Target: TetR family transcriptional regulator, from Actinomycetes: MKAVTHPAPARTRDRLLDAAAGLITGEGWPAVTMGKLAAQVGVSRQTVYNELGSKAELAEALVLRETERFAERVGEVAAAHPGQPVDGVTAAFRQTLEAARVNPLLLIALGCPKGGQDDFLPLLTTRPEGVLERSVDTVATLFARCYPEAGLTLSEWTVAVEAIVRLLLSHLVQPSGSAAHAVGQMRWVIGRMLGA
Starting nanobody, numbered sequentially along the chain: DVQLVESGGGLVHPGGSLRLSCAASGRTSSILVMGWFRQAPGKDREFVAAIRWSGDSTYYADSVQGRFTISRDNDKNSVYLQMNSLKPEDTAVYYCAAFVLSRDGGRIDFDYYWGRGTQVTVSS

The two are predicted to dock like this:
Amino acid sequence: MKAVTHPAPARTRDRLLDAAAGLITGEGWPAVTMGKLAAQVGVSRQTVYNELGSKAELAEALVLRETERFAERVGEVAAAHPGQPVDGVTAAFRQTLEAARVNPLLLIALGCPKGGQDDFLPLLTTRPEGVLERSVDTVATLFARCYPEAGLTLSEWTVAVEAIVRLLLSHLVQPSGSAAHAVGQMRWVIGRMLGA
Amino acid sequence: DVQLVESGGGLVHPGGSLRLSCAASGRTSSILVMGWFRQAPGKDREFVAAIRWSGDSTYYADSVQGRFTISRDNDKNSVYLQMNSLKPEDTAVYYCAAFVLSRDGGRIDFDYYWGRGTQVTVSS
């Protein structure tokens, strides 16, 4: 007889992943324990293990989710700038730069090799070089689909995107000015890459 | 696959208003962005407005900013374009579009799906 439910509640797995991401951002990976996740979400430890598996599996799930969210966000930006590849690629660069300054998981999704003394990176099965390659391939495919008028082959898009991602990582690790300054430099560079 | 059906086009005087609707069906859970493009006779298809499917972020072409409002209703799998202060320059066929992310064996891919279009004519 108890039939009435709320509108679609948030998935327990997603809430657990959100809690873990928040702990990583605020306190670092060592703060993430299955007990803390259970307490924060209001579920049993058994439920956490059933949803996430081991701590290593949790780390892999977090990076995979962040990679997917990154691809979605870049796709949204590019789709909003049809026929405007310089504007679209620059907007994607700006959004990613801003997000990566406050999201350490995004840095890992971009293949940043500097995990510091964080024990997170050794838990991943994919090395930083492979994560970078995957992210570059995804974004290059996206830009090739969104901007056929740019006249670049997929191989050329891959070269351009890798260069852009590496410059983005350089600005995040060793900034040389404001975010606005970095975006301005990259707009000029992107214009030359796509105009040649 | 995603199927898109537009409605709400028509003839209106300058300064008037119209509301376009687009209903999505099929594999709608893979939609990232929905929006509107338009094509006037002899011109290229141009972006009008878009909305993020899982949020409230909206995007507008400069030519329609402040006059058009895009919204969505996920329960009805629908997107709406409220067009106010219409000008003769807004005359075009308006196409609903969906930008879709898909995964196939771990590969991520992207595609656009398009509706058939609905005519909007702004004339004295």
């Amino acid at each position: 007889m108890k039939a009435v439910t709320h509108p679609a509640p948030a998935r327990t797995r997603d809430r657990l992943l959100d809690a873990a991401a928040g702990l990583i951002t605020g306190e670092g990976w060592p703060a993430v324990t299955m007990g803390k996740l259970a307490a924060q979400v209001g579920v049993s430890r058994q439920t956490v293990y059933n949803e996430l598996g081991s701590k290593a599996e949790l780390a892999e799930a977090l990076v995979l989710r962040e990679t997917e969210r990154f691809a979605e966000r870049v796709g949204e930006v590019a789709a909003a700038h049809p026929g405007q590849p310089v504007d679209g690629v620059t907007a994607a660069f700006r959004q990613t730069l801003e997000a990566a300054r406050v999201n350490p998981l995004l840095l890992i999704a971009l293949g940043c090799p500097k995990g510091g003394q964080d024990d997170f990176l050794p838990l991943l099965t994919t090395r930083p070089e492979g994560v970078l390659e995957r992210s570059v391939d995804t974004v290059a495919t996206l830009f090739a689909r969104c901007y056929p008028e740019a006249g670049l082959t997929l191989s050329e898009w891959t070269v351009a995107v890798e260069a852009i991602v590496r410059l983005l990582l350089s600005h995040l690790v060793q900034p040389s000015g404001s975010a606005a300054h970095a975006v301005g430099q990259m707009r000029w560079v992107i214009g030359r890459m796509l105009g040649a | 696959d995603v199927q898109l059906v537009e409605s709400g086009g028509g003839l209106v005087h300058p300064g008037g208003s119209l509301r376009l609707s687009c209903a999505a069906s099929g594999r709608t859970s893979s939609i990232l962005v929905m929006g509107w493009f338009r094509q006037a006779p002899g011109k290229d298809r141009e972006f009008v407005a878009a909305i993020r499917w899982s949020g409230d972020s909206t995007y507008y072409a400069d030519s329609v900013q402040g006059r058009f409002t895009i919204s969505r209703d996920n329960d009805k799998n629908s997107v709406y374009l409220q067009m106010n202060s219409l000008k003769p320059e807004d005359t075009a066929v308006y196409y609903c579009a969906a930008f879709v992310l898909s995964r196939d064996g771990g590969r991520i891919d992207f595609d656009y799906y398009w509706g058939r279009g609905t005519q909007v004519t702004v004339s004295s």

Every structure and every binding outcome described here is computed, and none has been measured.

The first variant carries one substitution in the third complementarity-determining loop (CDR3) of the binder, D111I. Next to the starting design, it is predicted to bind the target worse, so the starting design remains the current lead. Asp111 makes only marginal contact with the target's Arg145. The model finds no reliable placement for Ile111, so its new contacts cannot be read. A plausible reason for the loss is that a greasy side chain suits the neighbourhood of a charged arginine poorly.

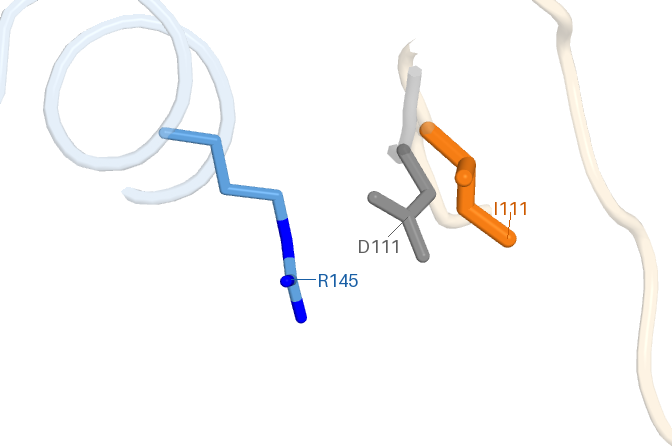
Close-up of D111I beside the target's Arg145, with the old side chain in gray, the new one in orange and the target's residues in blue. These views use one predicted model apiece and draw its polar contacts as dashes; only those that persist from model to model count as bonds in the text.

The next variant combines F110Q with D111I, both in CDR3. If its predicted binding had to be summed up in a word, the word would be "worse", and the lead is unchanged. In the lead, Phe110 packs against the target's Thr138 and Leu142, and its backbone hydrogen-bonds to Arg145. The variant's pose is too uncertain to show what Gln110 does instead. Since D111I alone is already predicted to weaken binding, the pair leaves the share of F110Q open.

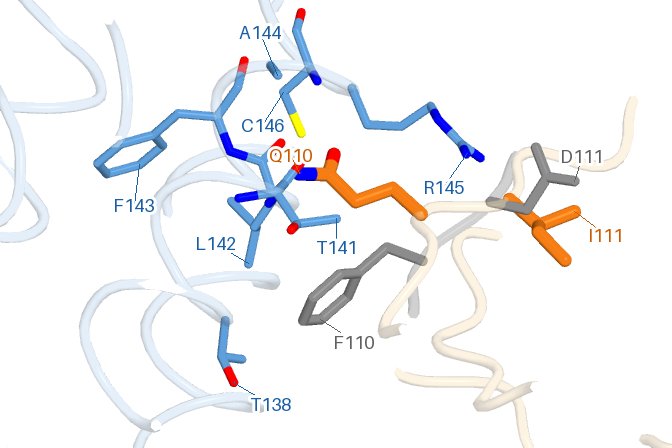
Close-up of F110Q and D111I, the variant laid onto the earlier design's pose, with the target's Thr138, Leu142 and Arg145 among the residues drawn.

D109Q and D111E are then tried together on the same lead. From what the model says, this pair likely diminishes binding, and it is not carried forward. Asp109, also in CDR3, forms a salt bridge with the target's Arg145, while Asp111 sits at the edge of the same arginine. Neither new side chain is placed with confidence. The likeliest cause is the neutral glutamine, which cannot form a salt bridge; the glutamate at 111 at least keeps its negative charge.

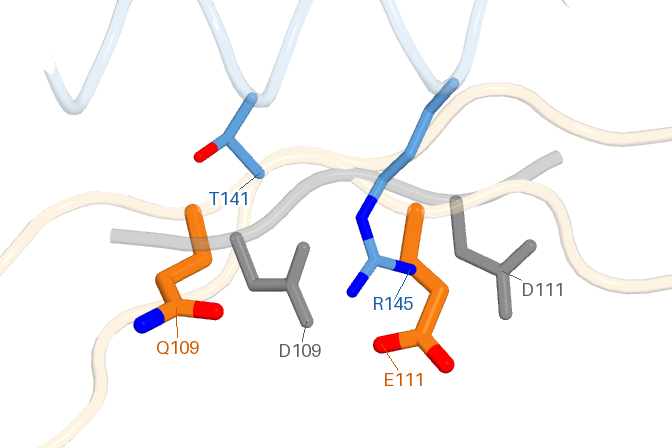
Close-up of D109Q and D111E, with the target's Thr141 and Arg145.

The following variant has a single substitution near the end of CDR3, Y112W. After it, the predicted affinity for the target is much higher, and the variant becomes the current lead. Tyr112 packs against the target's Ala79, and its side chain hydrogen-bonds to that residue's backbone. Trp112 still packs on Ala79 but reaches Pro82 and Cys146 as well, and its side-chain hydrogen bond now goes to the backbone of Cys146. Nearby, the binder's Phe99 gains a contact with Arg145. The larger aromatic surface probably explains much of the gain.

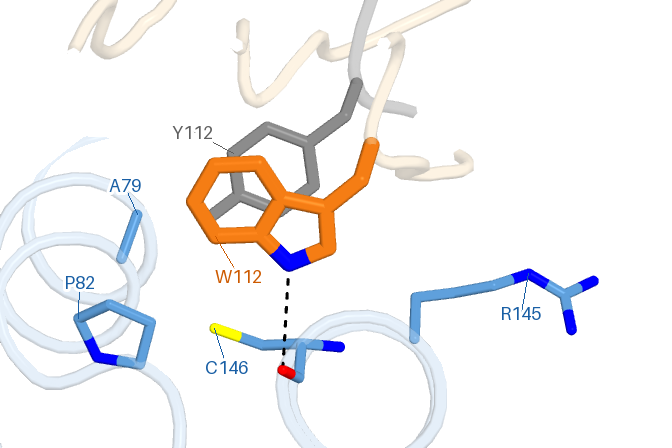
Close-up of Y112W, with the target's Ala79, Pro82, Arg145 and Cys146.

Two substitutions come next, R52I in CDR2 and I108L in CDR3. The variant looks like a better binder than the current lead, by the model's prediction, and both changes are carried forward. Yet the contacts hardly explain why. Arg52 packs against the target's Glu76, and so does Ile52; Ile108 packs against Glu68 and Thr138, and so does Leu108. Trp112 even loses its hydrogen bond to the backbone of Cys146. The two substitutions are never separated, so the credit stays shared.

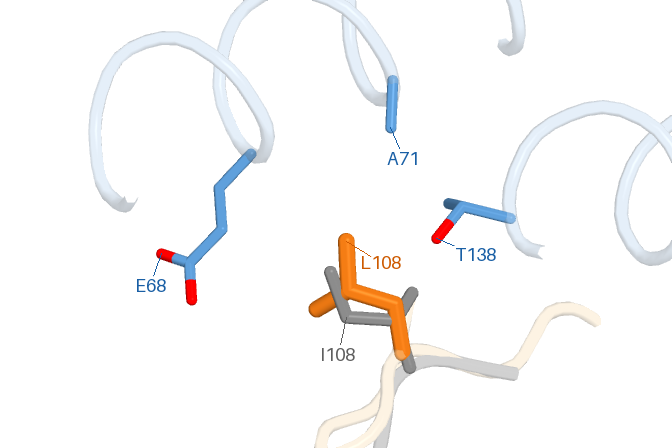
Close-up of I108L, with the target's Glu68, Ala71 and Thr138.

Against this new lead, V33S in CDR1 is paired with F110N in CDR3. The variant is annotated as affinity-preserving, again a prediction, and the lead stays as it was. Val33 packs on the target's Glu76 and Ala79, whereas Ser33 only grazes Ala79 and Pro82. Asn110 trades the packing of Phe110 on Thr138 for hydrogen bonds to Arg145 and to the backbone of Leu142. The whole pose shifts too: the binder's Leu32 loses Glu72, Gly75 and Glu76, while Phe37 and Phe47 pick up Glu149, and Phe47 also meets Gly83. These losses and gains may roughly cancel.

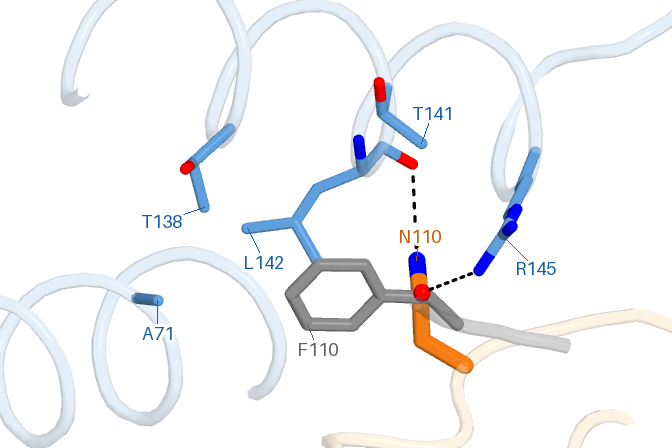
Close-up of F110N, with the target's Ala71, Thr138, Thr141, Leu142 and Arg145.

L108F and W112L, both in CDR3, make up the next variant. Next to the current lead, it is predicted to bind the target far worse, and it is dropped. In the lead, Leu108 packs on the target's Glu68 and Thr138, and Trp112 on Ala79. No trustworthy pose emerges for the replacements. Losing the broad aromatic surface at 112 is a likely contributor, though the pair cannot show how much harm comes from the bulkier Phe108.

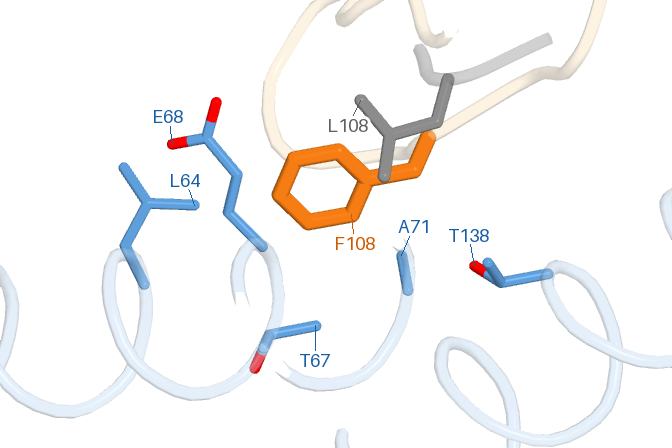
Close-up of L108F, with the target's Glu68, Ala71 and Thr138 among the residues drawn.

The lead is next given R103Y and D109E, again in CDR3. In a word, the predicted effect on binding is "worse", and by a large margin; the lead is kept. Arg103 forms a salt bridge with the target's Glu68, which Tyr103 merely brushes. Glu109 keeps the negative charge of Asp109 but holds no steady contact, and the binder's Asp111 takes over the salt bridge with Arg145. With that bridge replaced, the lost positive charge opposite Glu68 is the more likely culprit, although the pair does not prove it.

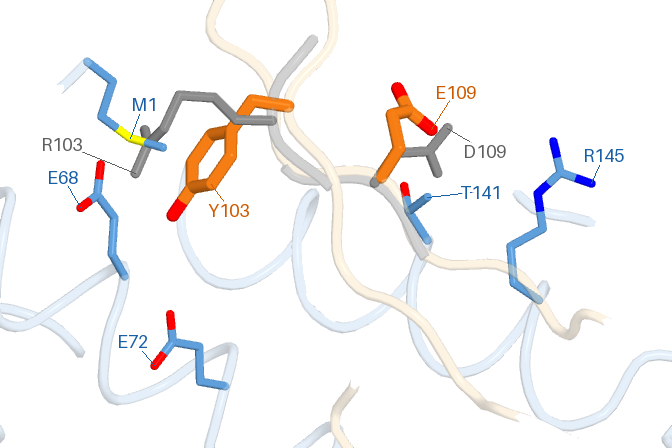
Close-up of R103Y and D109E, with the target's Glu68, Glu72, Thr141 and Arg145 among the residues drawn.

R103N is then combined with F110L. From what the model says, this variant likely diminishes binding, and severely, so the lead does not change. The starting contacts are the Arg103 salt bridge with the target's Glu68 and the packing of Phe110 on Thr138 and Leu142. The new side chains have no dependable placement. Asparagine is neutral and cannot replace the salt bridge, which probably accounts for part of the loss; the effect of Leu110 remains unresolved.

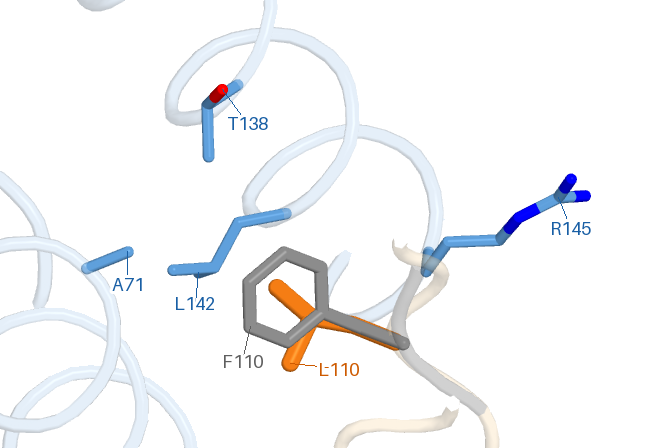
Close-up of F110L, the variant laid onto the earlier design's pose, with the target's Ala71, Thr138, Leu142 and Arg145.

Another pair joins V33I in CDR1 to Y59E in CDR2. After these substitutions, the predicted affinity for the target is lower, and neither is kept. Ile33 still packs on the target's Ala79 but exchanges Glu76 for Ala80. Tyr59 packs on Ala80, while Glu59 hardly reaches it. A charged side chain is a poor match for a small nonpolar alanine, so Y59E may be the costlier change, but the two are not tested apart.

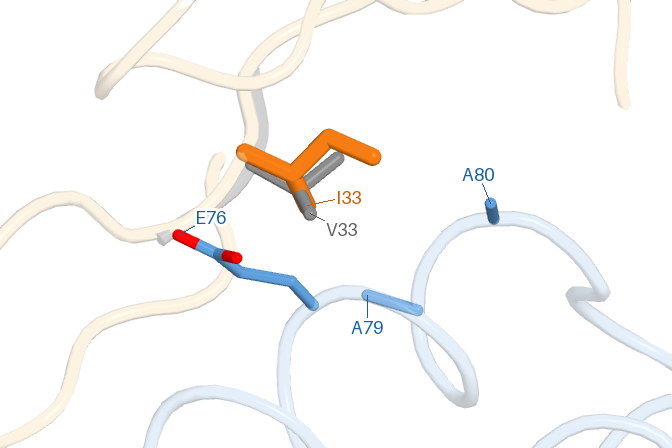
Close-up of V33I, with the target's Glu76, Ala79 and Ala80.

L101P and D109N are the next two CDR3 substitutions. By prediction, the variant looks like a worse binder than the current lead, which therefore stands. Leu101 packs on the target's Glu72, a contact that becomes marginal with Pro101. Asn109 gives up the salt bridge with Arg145 and only skims Thr141. Asp111 forms a salt bridge with Arg145 instead, and Phe110 gains Ala71, while Leu32 loses Gly75. The gains evidently do not make up for the losses, and neither substitution can be singled out.

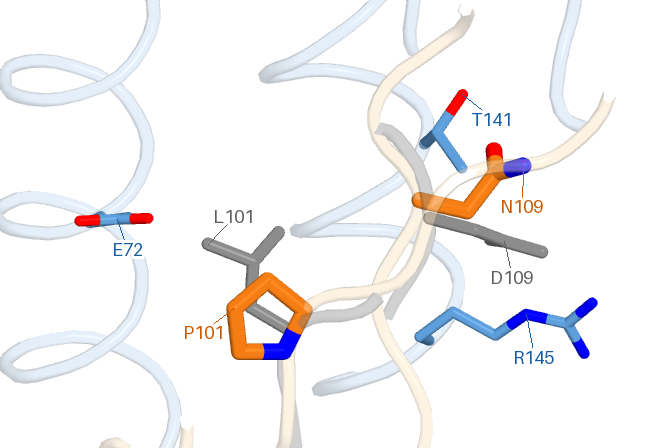
Close-up of L101P and D109N, with the target's Glu72, Thr141 and Arg145.

A single substitution, R103H, follows in CDR3. The variant is annotated as affinity-lowering, on the model's prediction, and is not adopted. His103 keeps a hydrogen bond to the target's Glu68 but not the salt bridge that Arg103 makes, and the binder's Leu32 loses its packing on Glu76. Histidine carries much less positive charge than arginine at neutral pH, which probably weakens its pairing with the glutamate.

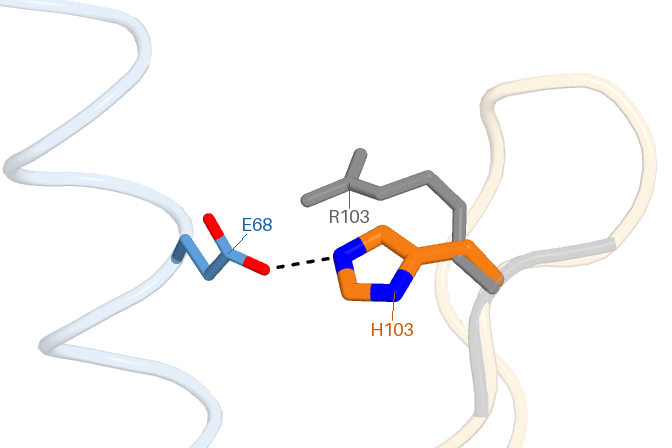
Close-up of R103H, with the target's Glu68.

Tryptophan is then placed at two positions at once, Y59W in CDR2 and F110W in CDR3. Next to the current lead, this variant is predicted to bind the target far worse, and the lead is retained. Tyr59 packs on the target's Ala80, and Phe110 on Thr138 and Leu142. The model cannot settle how either tryptophan sits. The extra bulk may be hard to accommodate at one or both positions, but the pair does not say which.

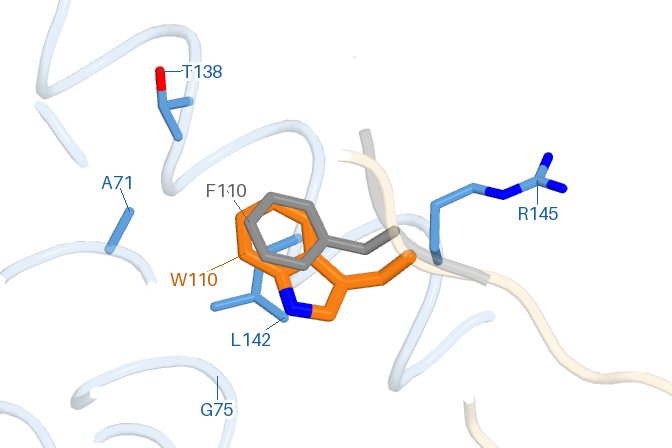
Close-up of F110W, with the target's Ala71, Thr138, Leu142 and Arg145 among the residues drawn.

Next come L101S and D104R, both in CDR3. Summed up in a word, the predicted change in binding is "better", and the variant becomes the current lead. Ser101 still packs on the target's Glu72 and adds a hydrogen bond to it, a reasonable match of polar partners. Residue 104 has no steady contact with the target either as aspartate or as arginine. Leu108 moves its packing from Thr138 to Glu72. Ser101 offers the clearer explanation, but a contribution from Arg104 is not excluded.

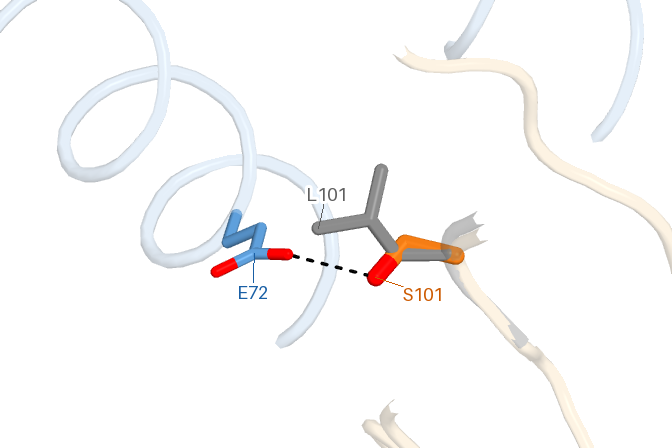
Close-up of L101S, with the target's Glu72.

On this lead, F99N replaces an aromatic residue of CDR3. From what the model says, the substitution likely diminishes binding, and strongly, so Phe99 is kept. Phe99 packs against the target's Gly75, Ala79 and Cys146. The pose of Asn99 is not reliable enough to describe, but a small polar side chain would be expected to fill this largely nonpolar site poorly. As the only change, it carries the whole predicted loss.

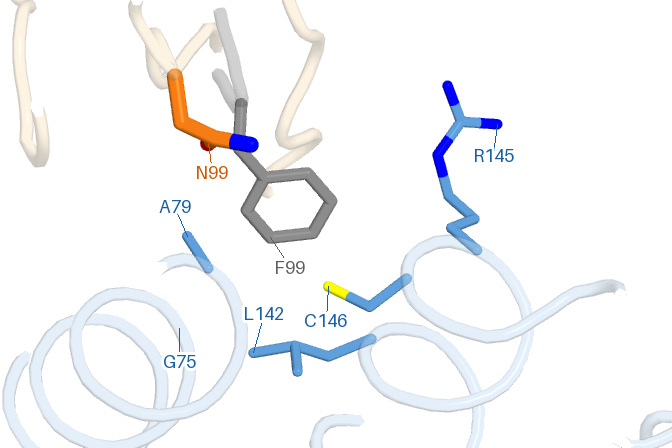
Close-up of F99N, with the target's Gly75, Ala79, Leu142, Arg145 and Cys146.

F110N returns, now together with D111S. After the two substitutions, the predicted affinity for the target is about the same, and the lead is left as it is. Phe110 packs on the target's Ala71, Thr138 and Leu142; Asn110 just touches Arg145, and Ser111 has no steady contact. The pose shifts again. Leu32 loses Glu72 and Glu76, and Val33 swaps Glu76 for Pro82, while Phe37 gains Glu149 and Phe47 gains Gly83. The new framework contacts may offset what is lost in the loops.

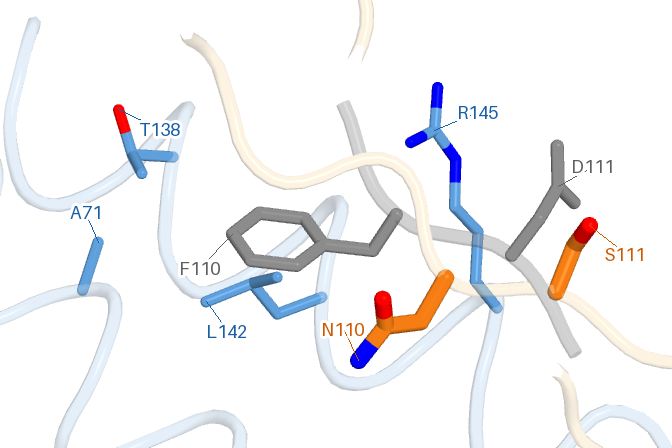
Close-up of F110N and D111S, with the target's Ala71, Thr138, Leu142 and Arg145.

The overall best design is therefore the lead carrying R52I, L101S, D104R, I108L and Y112W, predicted to bind far better than the starting nanobody.

Best design: DVQLVESGGGLVHPGGSLRLSCAASGRTSSILVMGWFRQAPGKDREFVAAIIWSGDSTYYADSVQGRFTISRDNDKNSVYLQMNSLKPEDTAVYYCAAFVSSRRGGRLDFDWYWGRGTQVTVSS

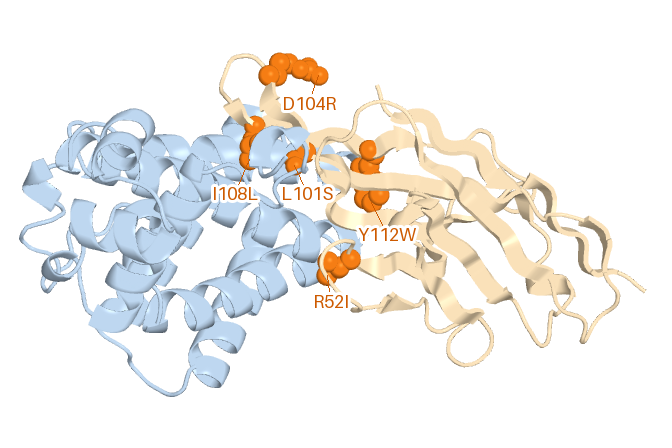
The whole final complex, with the target in pale blue, the binder in pale orange and the side chains that differ from the start as orange spheres.

Taken together, the predictions favor a binder that sets aromatic side chains against the small, mostly nonpolar surface around the target's Gly75, Ala79 and Cys146. Phe99 and Trp112 carry this part, and the single substitutions F99N and Y112W give the clearest evidence for it. Around this patch, charges need partners. Position 103 wants arginine opposite Glu68: histidine alone is predicted to be worse, and the pairs containing tyrosine or asparagine fare worse still. Aspartate at 109 suits Arg145, though its replacements were tested only in pairs. At 111, isoleucine is best avoided, while serine appears tolerable alongside F110N.

Other lessons are less certain. Serine at 101 seems to suit Glu72, and proline seems not to, but both came with a second change. Tyrosine at 59 is favored over glutamate or tryptophan with the same caveat. Ile52 and Leu108 are favored only as a pair. Position 110 accepts asparagine in two variants whose poses shift, whereas the pairs with glutamine, leucine or tryptophan all lose predicted affinity, so no simple rule holds there.